Client: The target is a DUF2695 domain-containing protein from Actinomycetes: MDRELIENEAEQILLESSHALLTPKPGECLVCYVDRQFAEFGCDNTHRFAMAYRDHAAPRATALLQRLSVLGACCCDCEMFMNAFHPASRLWTGGYWQPGSDGYDTWVDAEPPARMPPCAGVRRGSVQPCANWDAAR

The starting nanobody is: QVQLQESGGGLVQAGGSLRLSCAASGTNFRLLVFGWYRQAPGKERELVAGIIGSGFTVYADSVKSRFTISRDNAKNTVYLQMNSLKPEDTAVYYCAARGIFAEEPEYWGQGTQVTVSS

Folding the sequences together gives this model.
Amino acid sequence: MDRELIENEAEQILLESSHALLTPKPGECLVCYVDRQFAEFGCDNTHRFAMAYRDHAAPRATALLQRLSVLGACCCDCEMFMNAFHPASRLWTGGYWQPGSDGYDTWVDAEPPARMPPCAGVRRGSVQPCANWDAAR
Amino acid sequence: QVQLQESGGGLVQAGGSLRLSCAASGTNFRLLVFGWYRQAPGKERELVAGIIGSGFTVYADSVKSRFTISRDNAKNTVYLQMNSLKPEDTAVYYCAARGIFAEEPEYWGQGTQVTVSS
């Protein structure tokens, strides 16, 4: 009953505007999209943003969730960054020895970038990460 | 599980103002799309104002410039400021919410009566 009573132009605009929040940017890769959405909206313990990416940008990638599970992201979008993908090695700082003031080398810890660069782009329909991400084995 | 509780309704003279509040409990407040709906006796329920997580708002033509919807993410609360009230604004006002992936409201409050006397 309630569903049949709710229909007007303002409601259509609201629906369209909320769905636009789900839309990947032109050329945006899966991982950059999920990273951006996760930063804004957080995790709900599902693959909601990975599925939204598939539905909007890669509708033929019907095995996406199975592939993510194999990579260690079985259950939610946040697991993509814990287990499946990390920033490309060229973006990290540190991870080397340098001379110290006492004549001994000092280890500089490897650290990921504080903020990812803009998405490097992917082909239409791709679910691969762009060049800014490496798969974790 | 989202629970919505409206408050702020009542009786007011034409030309007056009221502020409705909708307290939301549960997780993921920022991902919810909120709407204030109203239903007058004998009429269908209609969207009055809506707000999404980005802060974008929409209004029915009948209330533009008189009503303002806002959200306070720290308090998990959505407001409807109603100014220049008219007798035709008399209705039960409902807070409703849905996820950004849903196509229609998933959660409803119990409603609060607003009565505008002439």
């Amino acid at each position: 009953m309630d569903r049949e009573l709710i229909e007007n132009e303002a409601e259509q605009i609201l629906l369209e505007s909320s769905h636009a929040l789900l839309t990947p940017k032109p050329g945006e890769c899966l991982v950059c999209y999920v990273d951006r959405q996760f930063a804004e909206f957080g995790c709900d313990n599902t693959h909601r943003f990975a599925m939204a990416y598939r539905d909007h940008a890669a509708p033929r990638a019907t095995a996406l969730l199975q592939r993510l599970s194999v990579l260690g992201a079985c259950c939610c979008d946040c697991e993509m960054f814990m287990n499946a993908f990390h920033p490309a090695s060229r973006l990290w700082t540190g991870g080397y020895w340098q001379p110290g003031s006492d004549g001994y080398d000092t280890w500089v810890d490897a650290e990921p970038p504080a903020r990812m660069p803009p998405c490097a782009g992917v082909r239409r329909g791709s679910v691969q990460p762009c060049a800014n991400w490496d798969a974790a084995r | 599980q989202v629970q919505l509780q409206e408050s702020g309704g009542g009786l007011v003279q034409a030309g007056g103002s009221l502020r409705l509040s909708c307290a939301a409990s549960g997780t993921n407040f920022r991902l919810l799309v909120f709407g204030w709906y109203r239903q007058a006796p004998g009429k269908e329920r209609e969207l009055v104002a809506g707000i999404i997580g980005s802060g974008f708002t929409v209004y029915a033509d009948s209330v533009k410039s008189r009503f303002t919807i806002s959200r306070d993410n720290a308090k998990n609360t959505v407001y409807l400021q109603m100014n220049s009230l008219k007798p035709e604004d008399t209705a039960v006002y409902y807070c409703a919410a849905r996820g950004i992936f849903a196509e229609e409201p998933e959660y409803w409050g119990q409603g609060t009566q607003v009565t505008v006397s002439s």

How does it sit?

Consultant: It lies against a mostly helical surface. Its CDR2 and framework meet the target's helix from Ala10 to Leu21, CDR1 reaches toward target Glu40, Phe41 and Arg48, and CDR3 covers target Leu22, Phe49 and Ala52. Numbering is sequential along each chain, not by an antibody scheme. Every structure and binding effect here is computed, not measured.

Client: Binder Arg98 hydrogen-bonds to target Ser18, and Phe101 rests against target Leu22, Arg48, Phe49 and Ala52. Asn28 grazes the target and Pro105 makes no lasting contact. Is N28H+R98M+F101Y+P105Q a better binder?

Consultant: No, it is predicted to be poorer. No reliable pose emerges, so the contacts cannot explain the loss.

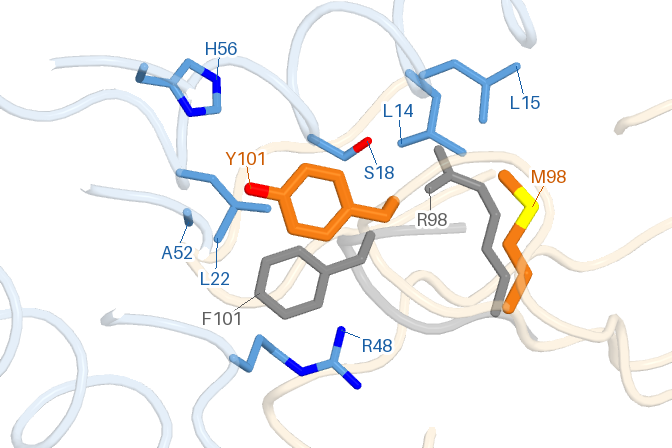
F101Y and R98M near target Ser18, Leu22 and Arg48, with old side chains gray, new ones orange and target residues blue. Each close-up shows one of several predicted models, with close polar atoms joined by dashes; the text follows the consensus of the predictions, so the two can differ.

Client: Binder Leu31 touches target Phe41 and Arg48, and Ile100 touches target Leu22. Is L31W+R98Y+I100N a downgrade?

Consultant: No, the prediction is a lateral move. Trp31 adds target Asp44, Tyr98 hydrogen-bonds to target Glu11, and Asn100 to target Arg48. These gains may be offset by losing the hydrogen bonds to target Ser18 and the Glu40 backbone.

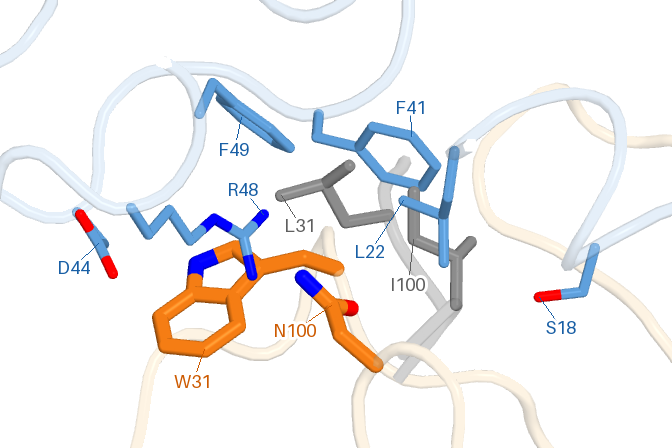
L31W and I100N near target Leu22, Phe41, Asp44 and Arg48.

Client: Binder Gly50 grazes target Leu14, while Glu104 has no regular partner. What happens to affinity with G50W+R98V+E104F?

Consultant: Predicted affinity falls sharply, with no convincing pose. Tryptophan may not fit where glycine sits so close to the helix, though the other mutations could contribute.

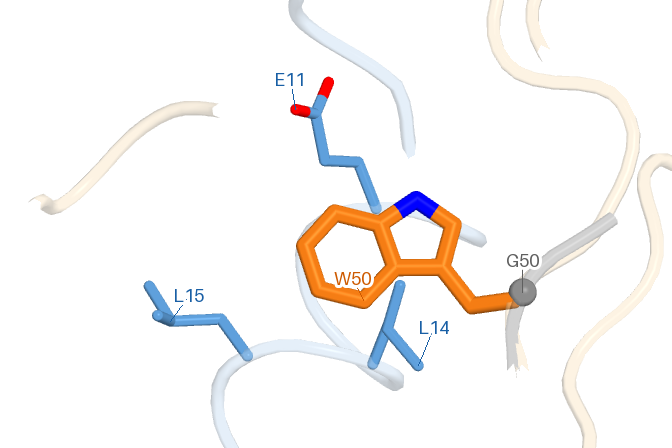
G50W, overlaid on the earlier pose, near target Glu11, Leu14 and Leu15.

Client: What is expected from R98M alone, replacing the partner of target Ser18?

Consultant: Probably diminished binding, and the pose is uncertain. Methionine cannot replace arginine's hydrogen bond, which seems to matter in this setting.

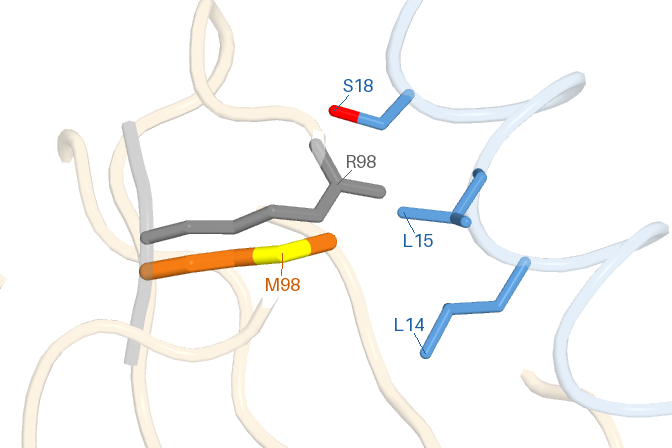
R98M near target Leu14, Leu15 and Ser18.

Client: Binder Arg30 forms a salt bridge and a hydrogen bond with target Glu40. Would binding suffer with R30H+L31I+R98M?

Consultant: No, it is predicted to improve, and this mutant becomes the baseline. The pose shifts: His30 meets target Asp44, Ile31 loses steady contact, and Met98 lies against target Leu15. Binder Leu32 now reaches target Phe41 and Phe49. That hydrophobic packing may explain why methionine is tolerated here, although alone it hurts.

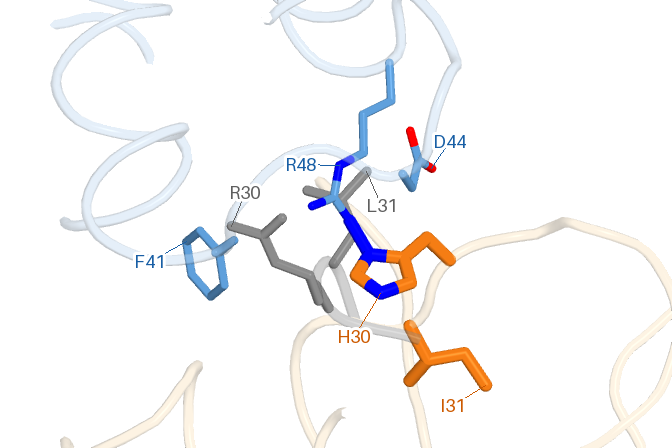
R30H and L31I near target Phe41, Asp44 and Arg48, with the old binder overlaid on the new pose.

Client: Besides those contacts at 30 and 32, binder Tyr59 skims target Ala10, and Phe101 now touches target Thr23, Pro24, Ala52 and His56. Does H30E+L32E+Y59K+F101M bind more tightly or more loosely?

Consultant: Neither; it is modelled to bind about as well, so the baseline stays. Glu30 loses contact, while Lys59 and Met101 keep the same neighbours. Glu32 trades the two target phenylalanines for a salt bridge with Arg48, perhaps an even exchange.

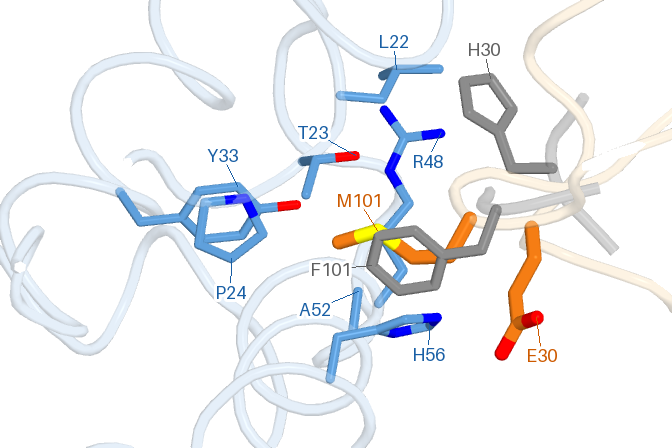
F101M and H30E, with target Thr23, Pro24, Arg48, Ala52 and His56.

Client: Binder Ile31 is unengaged, Val33 touches target Leu14, Met98 touches Leu15, and Ile100 touches Phe49 and Ala52. Is I31Q+V33I+M98R+I100L a better binder?

Consultant: Yes, the predictions favor it, making it the baseline. The pose shifts again. Gln31 hydrogen-bonds to the target's Cys43 backbone, Ile33 keeps Leu14, and Arg98 pairs with target Glu11. Leu100 settles against target Leu22, Phe41 and Phe49. Polar and hydrophobic fit may both improve, but no single mutation can take the credit.

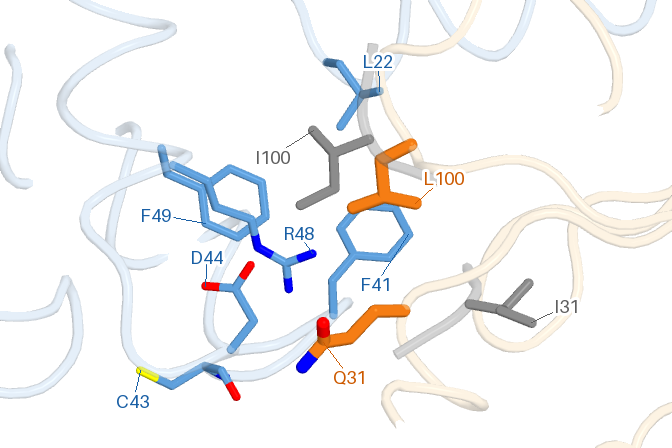
I100L and I31Q near target Leu22, Phe41, Cys43 and Phe49, with the old binder overlaid on the new pose.

Client: Binder Val58 covers target Ala10, Ile13 and Leu14, while Gly50, Gly53 and Pro105 only brush the target. Is G50L+G53T+V58T+P105G a downgrade?

Consultant: Yes, a large predicted downgrade, without a dependable pose. Replacing the glycines may crowd the interface, and threonine brings a hydroxyl to a hydrophobic patch.

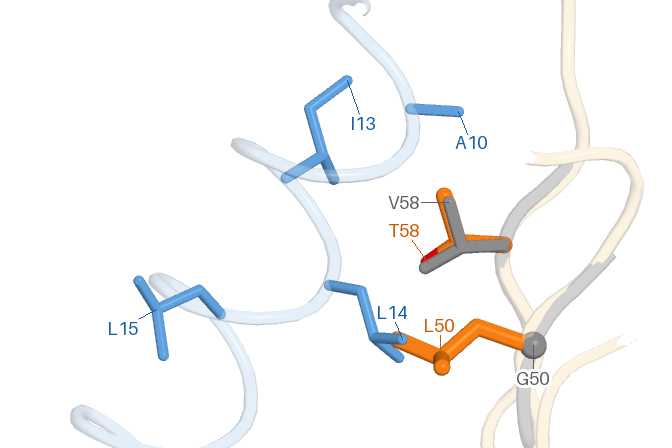
V58T and G50L, overlaid on the earlier pose, near target Ala10, Ile13 and Leu14.

Client: Binder Gly99 holds no steady contact. What does G99D do to affinity?

Consultant: Predicted affinity rises, and the baseline takes this mutation. Asp99 forms a salt bridge with target Arg48, the likely source of the gain. Binder Gln31 also moves its hydrogen bonding to the backbone of target Phe41 and Gly42, and Arg98 exchanges target Glu11 for Ser18.

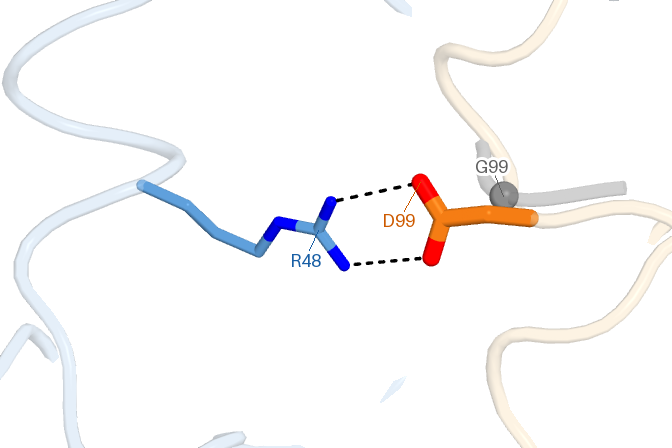
G99D beside target Arg48.

Client: Binder Ile33 touches target Leu14 and Ile51 grazes it. Arg98 holds Ser18, and Phe101 is back on its starting patch. What is expected from I33W+I51M+R98W+F101V?

Consultant: Probably much diminished binding. With no trustworthy pose, I can only suggest that two tryptophans crowd the helix while valine covers too little of that patch.

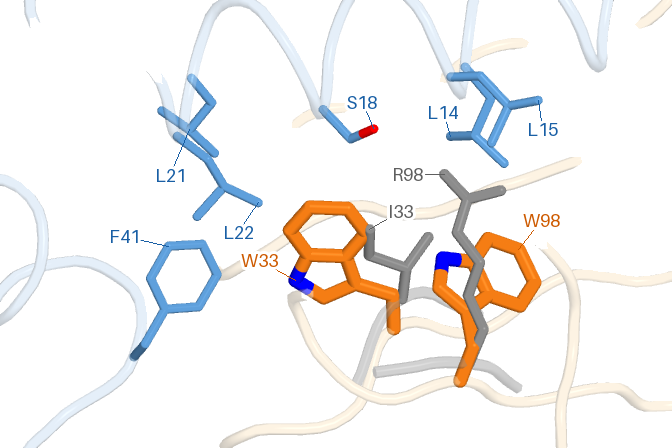
I33W and R98W near target Leu14, Leu15, Ser18 and Leu22.

Client: Binder Phe56 lies on target Ser17 and Leu21. Would binding suffer with F56V+R98Y+D99N, which also replaces the partners of Ser18 and Arg48?

Consultant: Yes, it is predicted to suffer. Tyr98 finds target Glu11, Leu14 and Leu15, but Val56 and Asn99 disengage, and Gln31 lets go of target Phe41 and Gly42. Losing the charge at 99 plausibly contributes, since asparagine cannot form the salt bridge.

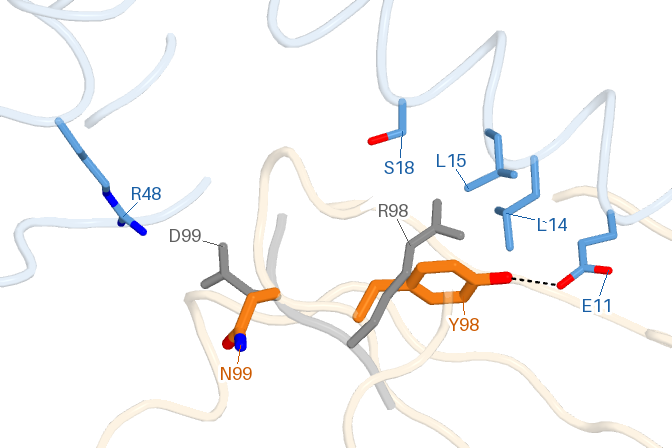
R98Y and D99N near target Glu11, Leu15, Ser18 and Arg48.

Client: Binder His30 now just skims target Phe41, Glu104 touches target Leu5, and Phe56 sits as before. Does H30R+F56I+E104I bind more tightly or more loosely?

Consultant: More tightly, as modelled, so it becomes the baseline. Arg30 hydrogen-bonds to the backbone of target Ala39 and Glu40 and leans on Phe41. Ile56 keeps only target Leu21, and Ile104 has no steady partner. Arginine's reach to the carbonyls at a helix end is a plausible reason, though it is not isolated.

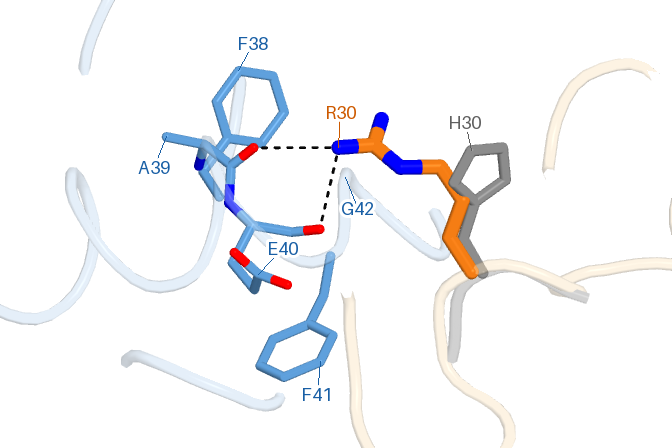
H30R near target Ala39, Glu40 and Phe41.

Client: Binder Gly50 grazes target Leu14, and Ile52 spans Leu14, Ser17, Ser18 and Phe41. Ser54 hydrogen-bonds to target Glu40 through backbone and side chain, and Asp99 holds Arg48. Is G50S+I52L+S54A+D99L a better binder?

Consultant: No, it is predicted to be far poorer. Ser50 packs against target Leu14, but Leu52 misses Phe41 and Ala54 keeps only the backbone bond. Leu99 abandons target Arg48, and Gln31 loses several contacts. The thinned polar network probably accounts for much of the drop.

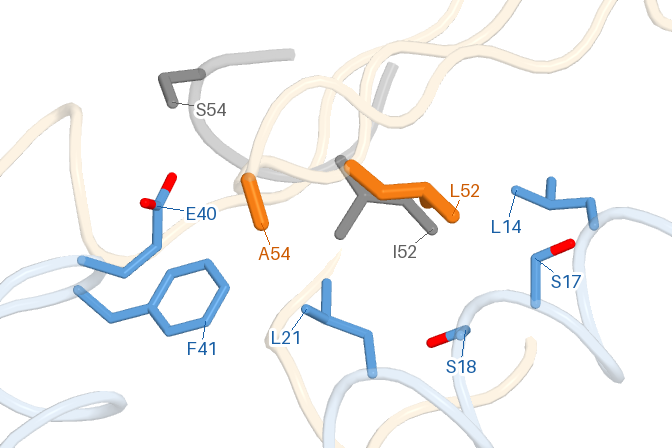
I52L and S54A near target Leu14, Ser18, Glu40 and Phe41.

Client: Binder Arg30 and Asp99 hold the target's backbone and Arg48, while Gly50 and Pro105 lightly touch Leu14 and Glu11. Is R30F+G50I+D99E+P105N a downgrade?

Consultant: Yes, a steep one in the predictions, with no settled pose to explain it. Phenylalanine cannot make arginine's hydrogen bonds, and position 50 again gains bulk.

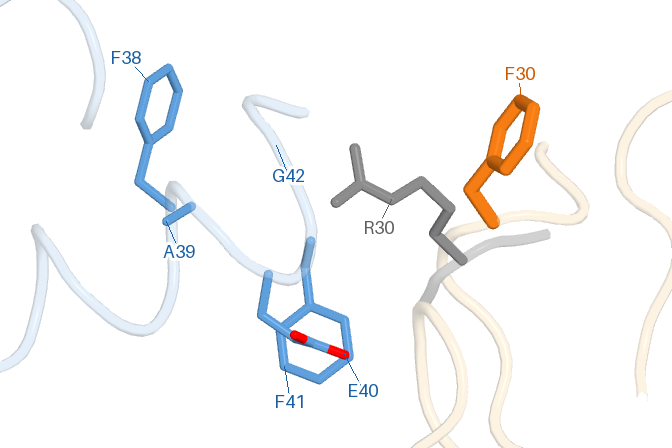
R30F near target Ala39, Glu40 and Phe41.

Client: What happens to affinity with S54D, at the serine bonded to target Glu40?

Consultant: Predicted affinity holds steady, and the baseline keeps serine. Asp54 retains the backbone hydrogen bond, loses the side-chain one and puts a like charge near Glu40. The backbone bond may be the one that matters.

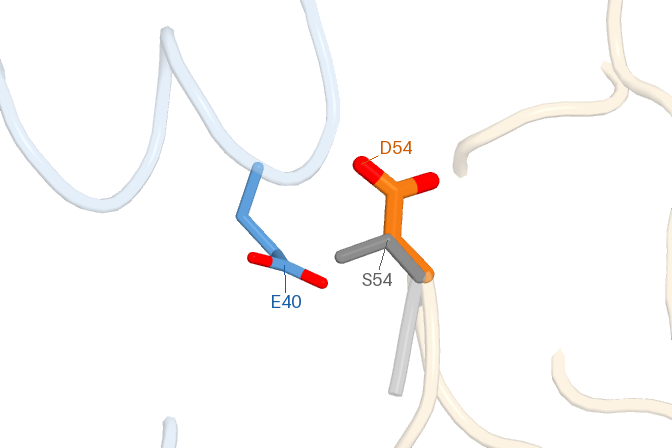
S54D beside target Glu40.

Client: Binder Arg30 holds target Ala39 and Glu40, Arg98 holds Ser18, Asp99 pairs with Arg48, and Phe101 covers its patch. What is expected from R30K+R98M+D99R+F101P?

Consultant: Probably greatly diminished binding. Lys30 and Met98 lack the old hydrogen bonds, and Pro101 moves to target Leu15, Ser18 and His19. Arg99 pairs with target Asp44 and keeps a backbone bond to Arg48, but sits near its positive charge. Binder Tyr37 also loses target Glu11, so the damage is probably spread widely.

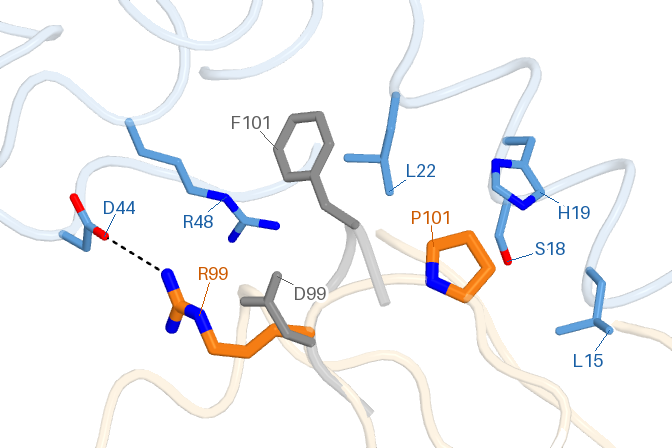
F101P and D99R near target Ser18, His19, Asp44 and Arg48, with the old binder overlaid on the new pose.

Client: Which design is best overall?

Consultant: The baseline reached with H30R+F56I+E104I: QVQLQESGGGLVQAGGSLRLSCAASGTNFRQLIFGWYRQAPGKERELVAGIIGSGITVYADSVKSRFTISRDNAKNTVYLQMNSLKPEDTAVYYCAARDLFAEIPEYWGQGTQVTVSS

It differs from the start by L31Q+V33I+F56I+G99D+I100L+E104I and is predicted to bind far better, with a confidently modelled interface.

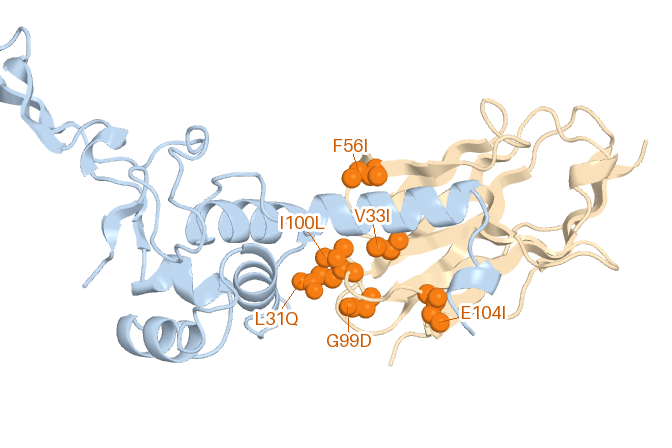
The whole final complex, target pale blue and binder pale orange, with side chains that differ from the start as orange spheres.

Client: So what does this target want from a binder?

Consultant: The predictions favor hydrophobic cover with well-placed polar partners. Binder Ile33, Leu47, Ile52 and Val58 surround target Leu14, while Leu100 and Phe101 cover the patch around target Leu22 and Phe49. Aspartate at 99, facing target Arg48, is the clearest single gain. Arg30 and Gln31 suit the target backbone from Ala39 to Gly42, and Tyr37 hydrogen-bonds to target Glu11. Arginine is favored at 98, beside target Ser18, though other side chains are tolerated in some combinations. Position 54 accepts serine or aspartate.

The predictions argue against giving up the negative charge at 99, shrinking Phe101 to valine or proline, or replacing Gly50. Those mutations all come with others, so treat each warning as an inference.